Client: Which surface of the target, a DUF2442 domain-containing protein from Halodesulfovibrio, does this antibody Fv cover?

Target: MEQVHQQKAAKMPPFTKYTYSREGIDCVLFFDEKRKWRITINGITPDAKFKKPDTCLEELVANEVMTAWGVGSEILALVPIELDLWERHKA

Starting binder: VH: EVKLVESGGGLVQPGGSLKLSCATSGFTVSKFFMYWVRQNSEKRLEWVAFISGGLGRTFYADIVKGRFTISRDNAKNTLYLQMSRLKSEDTAMYYCTRALFYYDKDDYDFLIIHDWGQGTLVTVSA VL: DIQMTQTTSSLSASLGDRVTISCRASQDIEQDVNWYQQKPDGTVKLLIFYSDELESGVPSRFSGSGSGTDYSLTISNLEQEDIATYFCQQTFRIPRTFGGGTKLEIL

In silico complex, binder last:
Amino acid sequence: MEQVHQQKAAKMPPFTKYTYSREGIDCVLFFDEKRKWRITINGITPDAKFKKPDTCLEELVANEVMTAWGVGSEILALVPIELDLWERHKA
Amino acid sequence: EVKLVESGGGLVQPGGSLKLSCATSGFTVSKFFMYWVRQNSEKRLEWVAFISGGLGRTFYADIVKGRFTISRDNAKNTLYLQMSRLKSEDTAMYYCTRALFYYDKDDYDFLIIHDWGQGTLVTVSA
Amino acid sequence: DIQMTQTTSSLSASLGDRVTISCRASQDIEQDVNWYQQKPDGTVKLLIFYSDELESGVPSRFSGSGSGTDYSLTISNLEQEDIATYFCQQTFRIPRTFGGGTKLEIL
Repeated sequence: MEQVHQQKAAKMPPFTKYTYSREGIDCVLFFDEKRKWRITINGITPDAKFKKPDTCLEELVANEVMTAWGVGSEILALVPIELDLWERHKA
Repeated sequence: EVKLVESGGGLVQPGGSLKLSCATSGFTVSKFFMYWVRQNSEKRLEWVAFISGGLGRTFYADIVKGRFTISRDNAKNTLYLQMSRLKSEDTAMYYCTRALFYYDKDDYDFLIIHDWGQGTLVTVSA
Repeated sequence: DIQMTQTTSSLSASLGDRVTISCRASQDIEQDVNWYQQKPDGTVKLLIFYSDELESGVPSRFSGSGSGTDYSLTISNLEQEDIATYFCQQTFRIPRTFGGGTKLEIL
């Protein structure tokens, strides 16, 4: 009997990179070569990886998990988690 | 052991105000995304507002922006929803909820609305 | 916003039956669907996350499936305790919207 709902497919998103910049803060949210979302803020890139860009921002920025890599809470508070406030880039 | 108990609902006239409370235990409220979710008389569920962990970033559904304020008191482990300028369409059962991020196999994440209170009823009627 | 549609608002079945509750998204949501059970007393619990992952403690007679825009919850061997309203929720994009619910009654 064939498995009806086979393994979950990975898709290439229409935009693989989002950027946000303001005085003293440079952010790059990106889809990496292993098809995971990651974020770099001021040169710091946690080794945490996410399937969705929204949850990457929610956990690392909004929940302040990224403080574990040395990005201060005051910096994280200034980074939006709404993707439509970011500049998007096509693959 | 996780417990969420809402209070403060009731009957209010259009244009009135109410403040809902959610007493929580079994977890630290400031470590999680907390949501207010409401269910109207047609049984439809919709999110109303949420607050993140950490310093607490707040987010609102468009239909309540400017009228509702979500907040929390970390010392009391309590979540609040201040409602103002209430309209008949705000009539609903209001649930206090905790969202979790489930991680699958090291590097996968899912947001779920995992823990739900019993709800508190808000009725807006002339 | 992504619309989630449960076209069947009410469903009746007999004990022991197998039922399927459907949910359709207005766009591809890549299997980011949760299913919730709301008992008649109003209590809500998670059944299924990520389309087909069973939450701990949920009986194996519950299962989920789907891809793209079309998703379903299947309940086999219905029991009296399965009387409830079932909601899907997309978790692909903020705001994470819910379906309108399907009330299950057992004859």

Consultant: It covers a largely acidic helical stretch, Asp54 to Asn63, a patch around Ile81, and lysines including Lys8, Lys36, Lys51 and Lys52. All structures and binding changes here are predictions, not measurements. Binder residues are marked heavy or light; unmarked ones are the target's. Numbering is sequential along each chain. Each variant is compared with the baseline, the best design so far.

Client: Is heavy Leu55→Val with light Asp28→Asn neutral for binding?

Consultant: No, it is predicted to be detrimental. The heavy Leu55 backbone hydrogen-bonds to Glu64, and light Asp28 forms a salt bridge with Lys11. Losing that charge may matter, but the variant's pose is uncertain.

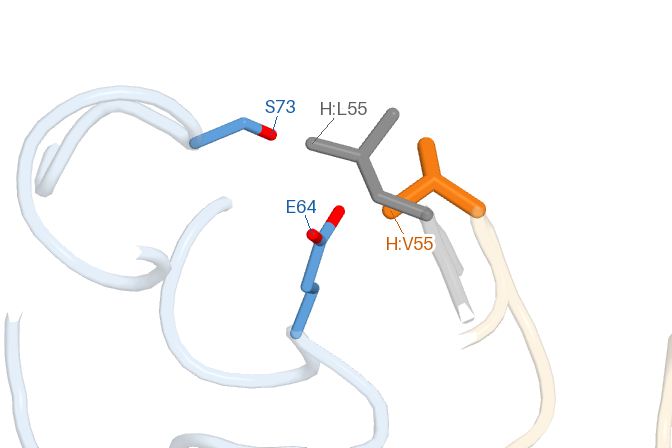
Heavy Leu55→Val near Glu64 and Ser73, with the old side chain gray, the new orange and target residues blue. Only one of the repeated predictions is pictured each time, with dashes for its possible hydrogen bonds; the text follows the consensus of the predictions, so the two can differ.

Client: If the baseline acquires light Asp32→Ser and Tyr50→Lys, which way does binding move?

Consultant: Downward, most likely. Light Asp32 pairs with Lys52, and light Tyr50 lies against Lys8. No reliable pose emerges, but a more positive surface probably suits these lysines poorly.

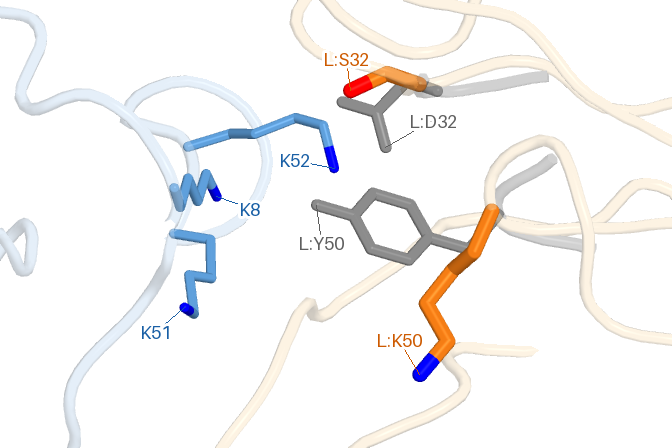
Light Tyr50→Lys and Asp32→Ser near Lys8, Lys51 and Lys52.

Client: Estimate the effect of heavy Gly54→Ala, Arg57→Glu and Asp107→Ser with light Phe92→Leu.

Consultant: They likely impair binding greatly. Heavy Arg57 bonds to the Val79 backbone and heavy Asp107 pairs with Lys36, while the other two only graze the target. Both bonds are plausibly lost, though the new contacts are unresolved.

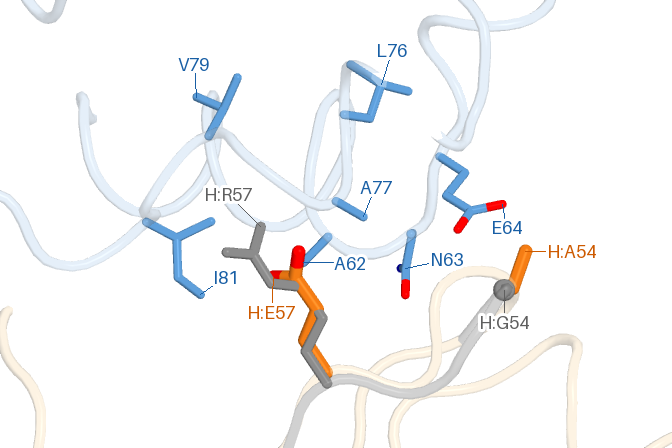
Heavy Arg57→Glu and Gly54→Ala, overlaid on the baseline pose near Ala62, Glu64 and Val79.

Client: Say we introduce heavy Asp109→Ser and light Arg96→Leu. Gain, loss or no real change?

Consultant: A large predicted loss. Heavy Asp109 bonds to Thr55 and the Lys51 backbone, and light Arg96 pairs with Glu58. The new arrangement is unclear, but leucine cannot form that salt bridge.

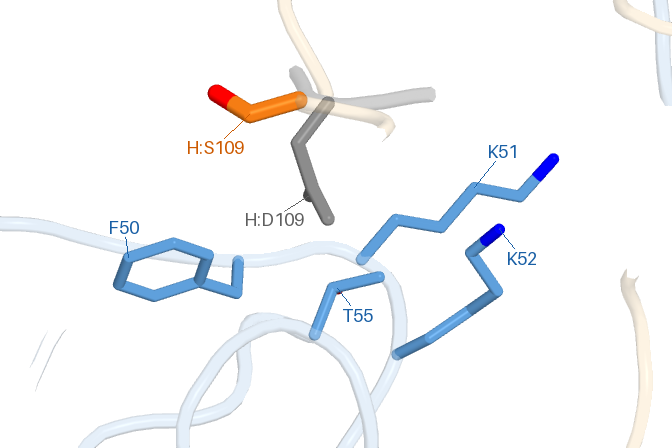
Heavy Asp109→Ser, overlaid on the baseline pose near Lys51 and Thr55.

Client: What do you expect heavy Phe50→Lys and Tyr108→Asp to do to binding?

Consultant: Probably strengthen it greatly, so this becomes the baseline. Neither aromatic residue engages the target much, whereas heavy Lys50 forms a salt bridge with Glu58, and heavy Asp108 touches Lys51 and takes over the Lys36 bridge from heavy Asp107. Heavy Asp109 also gains a bridge to Lys52, and light Asp32 one to Lys51. Better charge matching is the likely reason, though neither substitution is isolated.

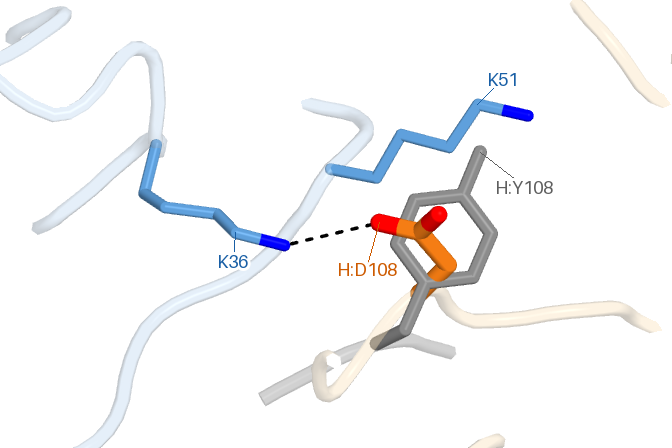
Heavy Tyr108→Asp near Lys36 and Lys51.

Client: Are heavy Gly54→Ser and Asp109→Pro neutral together?

Consultant: No, they are predicted to be very detrimental. Serine gains a hydrogen bond to Glu64. Proline rests against Phe50 and Thr55 but gives up the aspartate's bonds to Lys51, Lys52 and Thr55, apparently without enough compensation here.

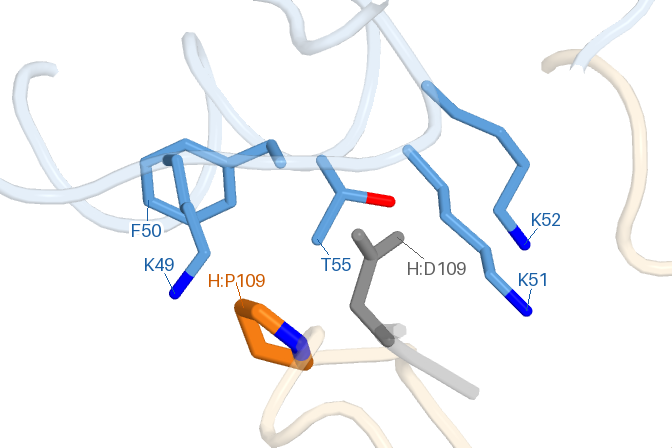
Heavy Asp109→Pro near Phe50, Lys51, Lys52 and Thr55.

Client: Where does binding move with heavy Phe33→Tyr plus light Gln31→Asn, Glu53→Lys and Phe92→Tyr?

Consultant: Sharply downward, most likely. Both tyrosines keep the old contacts, but light positions 31 and 53 lose touch with Lys8, and heavy Asp109 loses its bonds to Lys52. A looser hold on these lysines may be responsible.

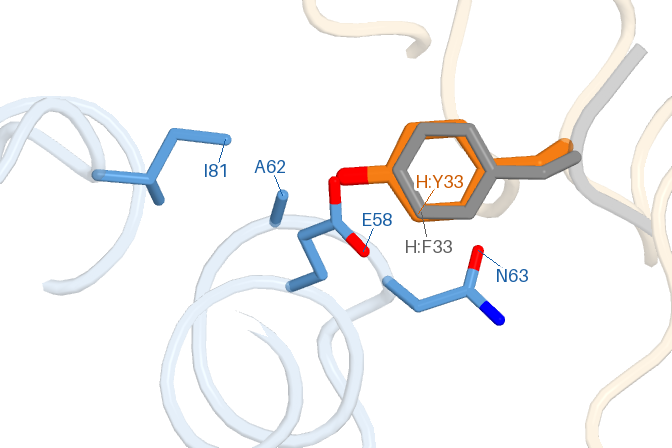
Heavy Phe33→Tyr near Glu58, Ala62 and Asn63.

Client: Do heavy Ser52→Lys and Leu55→Ile with light Arg93→Lys and Ile94→Leu improve, impair or maintain binding?

Consultant: They likely impair it severely. Heavy Ser52 bonds to the Ala62 backbone, heavy Leu55 touches Glu64, and both light residues engage Asp54. Lysine may crowd the serine's space, but without a dependable pose that is conjecture.

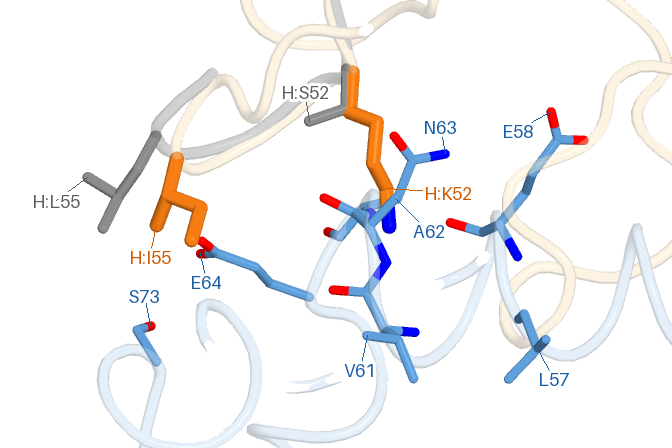
Heavy Ser52→Lys and Leu55→Ile, overlaid on the baseline pose near Ala62 and Glu64.

Client: Suppose we make heavy Gly53→Arg and Phe110→Tyr with light Tyr50→His and Arg96→Asn. Gain, loss or neither?

Consultant: A large computed loss, with no settled pose. In the baseline, heavy Gly53 bonds to Asn63, heavy Phe110 grazes Lys51 and Lys52, and light Tyr50 engages Lys8 and Lys51. Bulk replacing the glycine could hurt, as could removing light Arg96's charge from Glu58.

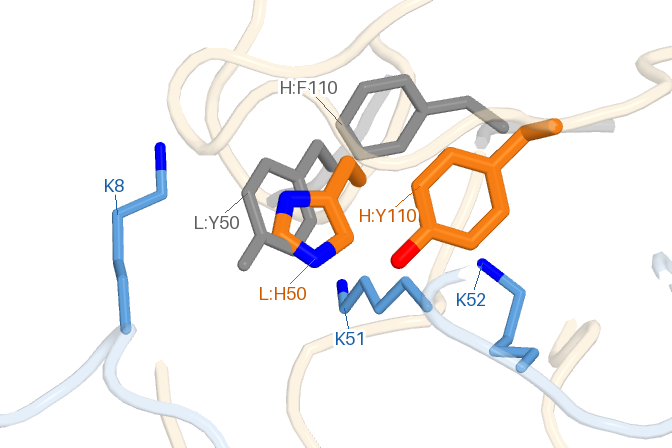
Light Tyr50→His and heavy Phe110→Tyr, overlaid on the baseline pose near Lys8, Lys51 and Lys52.

Client: What should heavy Phe33→Met and Asp109→Gly with light Asp28→Glu and Asp32→Tyr do to binding?

Consultant: Probably weaken it greatly. Heavy Phe33 sits against the helix, and light Asp28 pairs with Lys11. The new geometry is uncertain, but the other substitutions remove two carboxylates serving Lys51 and Lys52, a plausible cost.

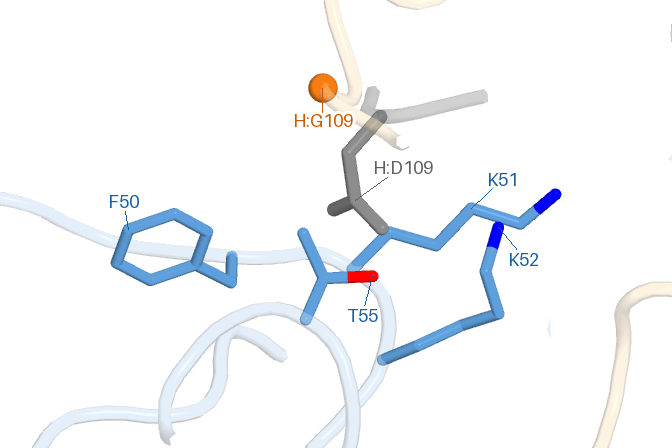
Heavy Asp109→Gly, overlaid on the baseline pose near Lys51, Lys52 and Thr55.

Client: Is heavy Arg57→Gly with light Arg96→Lys neutral?

Consultant: No, it is predicted to be strongly detrimental, with no trustworthy pose. Glycine cannot replace the arginine's bonds to the Leu76 and Val79 backbones. Lysine keeps the charge that pairs with Glu58, so its share of the loss is unclear.

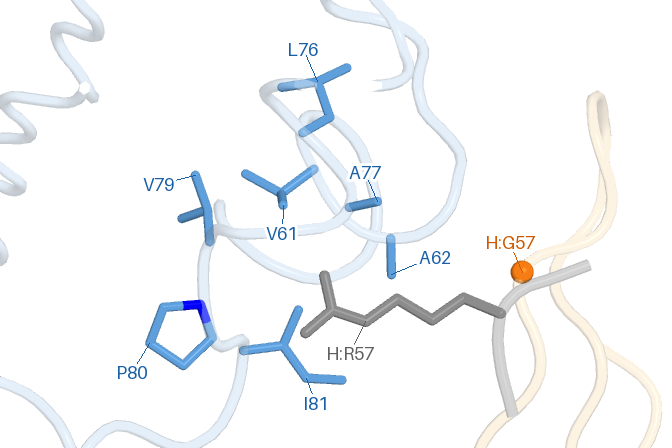
Heavy Arg57→Gly near Leu76 and Val79.

Client: If the baseline takes heavy Phe33→Glu and light Tyr50→Leu, where does binding go?

Consultant: Far downward, most likely. Glutamate gives up the ring's packing against Ala62 and Asn63 and presumably repels nearby Glu58. Leucine keeps a backbone bond to Lys8 but loses Lys51.

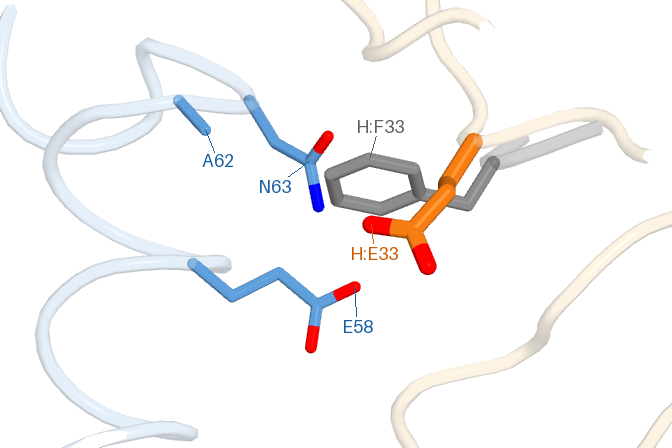
Heavy Phe33→Glu near Glu58, Ala62 and Asn63.

Client: Estimate how binding responds to heavy Tyr103→Trp and Asp109→Leu with light Arg93→Lys and Arg96→Asn.

Consultant: It likely suffers badly. The original residues make polar contacts with Glu59, Lys52, Asp54 and Glu58, respectively. Disturbing them together may explain this, although the variant cannot be placed reliably.

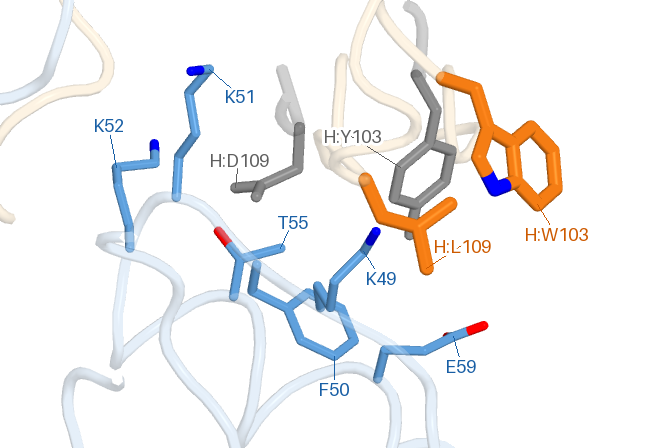
Heavy Asp109→Leu and Tyr103→Trp near Lys52, Thr55 and Glu59.

Client: Say we build in light Ile94→Met and Arg96→Gln. Gain, loss or no change?

Consultant: A large predicted loss. Light Ile94 contacts Asp54 and Glu58, and light Arg96 pairs with Glu58. Neither replacement holds a steady contact, which probably loosens the grip on the helix.

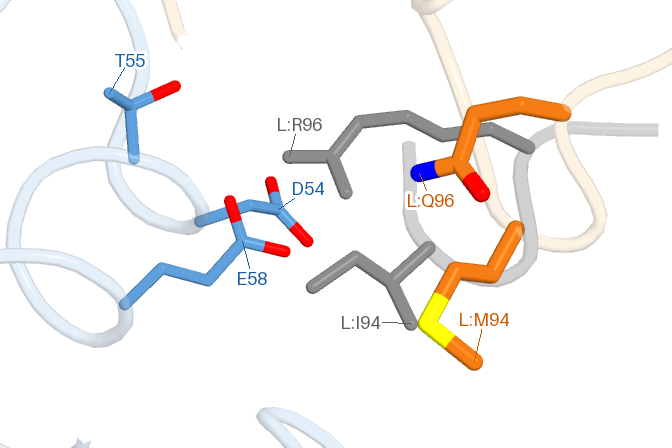
Light Ile94→Met and Arg96→Gln near Asp54, Thr55 and Glu58.

Client: What do you expect from heavy Phe101→Tyr, Asp109→Pro and His114→Lys with light Ile94→Arg?

Consultant: Probably stronger binding, making this the baseline. Light Arg94 keeps the isoleucine's packing against Asp54 and Glu58, adds salt bridges to both and reaches Ile81. Heavy Tyr101 adds a hydrogen bond to Glu58, while heavy position 114 still makes no steady contact. Heavy Pro109 again trades polar bonds for packing against Phe50. The new helix contacts may offset that, but individual effects cannot be separated.

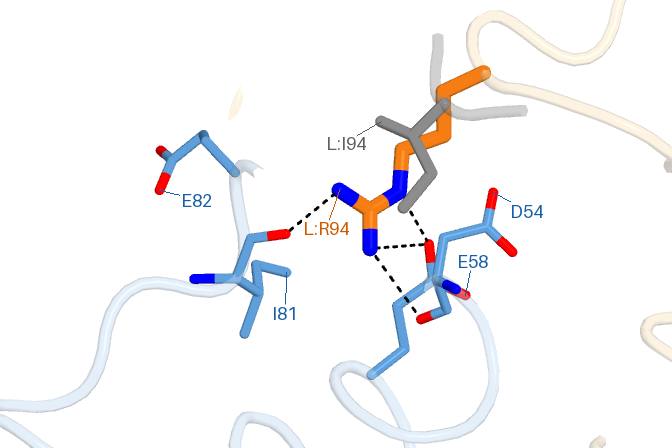
Light Ile94→Arg near Asp54, Glu58 and Ile81.

Client: Which design is best overall?

Consultant: This one: VH: EVKLVESGGGLVQPGGSLKLSCATSGFTVSKFFMYWVRQNSEKRLEWVAKISGGLGRTFYADIVKGRFTISRDNAKNTLYLQMSRLKSEDTAMYYCTRALYYYDKDDDPFLIIKDWGQGTLVTVSA VL: DIQMTQTTSSLSASLGDRVTISCRASQDIEQDVNWYQQKPDGTVKLLIFYSDELESGVPSRFSGSGSGTDYSLTISNLEQEDIATYFCQQTFRRPRTFGGGTKLEIL

It carries heavy Phe50→Lys, Phe101→Tyr, Tyr108→Asp, Asp109→Pro and His114→Lys with light Ile94→Arg. Its predicted binding is far better than the starting design's, with moderate confidence in the interface.

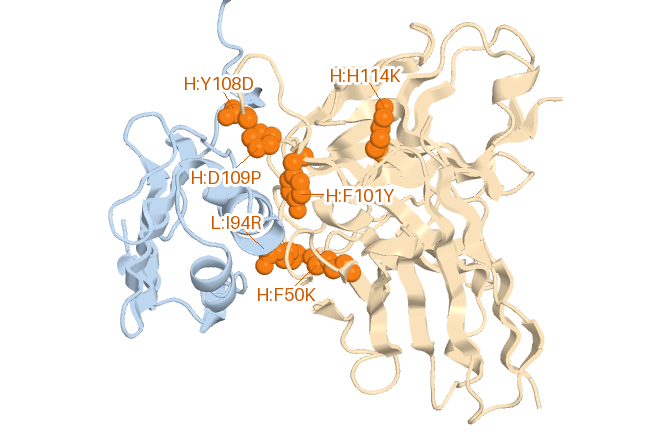
The final complex, target pale blue and binder pale orange, with substituted side chains as orange spheres.

Client: So what does this target want from a binder?

Consultant: The predictions favor matching charge patch by patch. Around Asp54 and Glu58, they favor long positive side chains, namely heavy Lys50 and light Arg94 and Arg96, with heavy Tyr101 as a hydrogen-bond donor. Facing the lysines, they favor carboxylates at heavy 108 and light 28 and 32, alongside light Tyr50. They also favor keeping heavy Phe33 against the helix, heavy Ser52 and Gly53 small, and heavy Arg57 for its bonds to the target backbone.

They disfavor an acid beside Glu58, extra positive charge near Lys8, and dropping polar contacts without compensation, although heavy Asp109 can be replaced in some combinations. Every variant replacing heavy Phe33 or light Arg96 is predicted to be far worse, but substitutions always come in groups, so each position's preference remains an inference.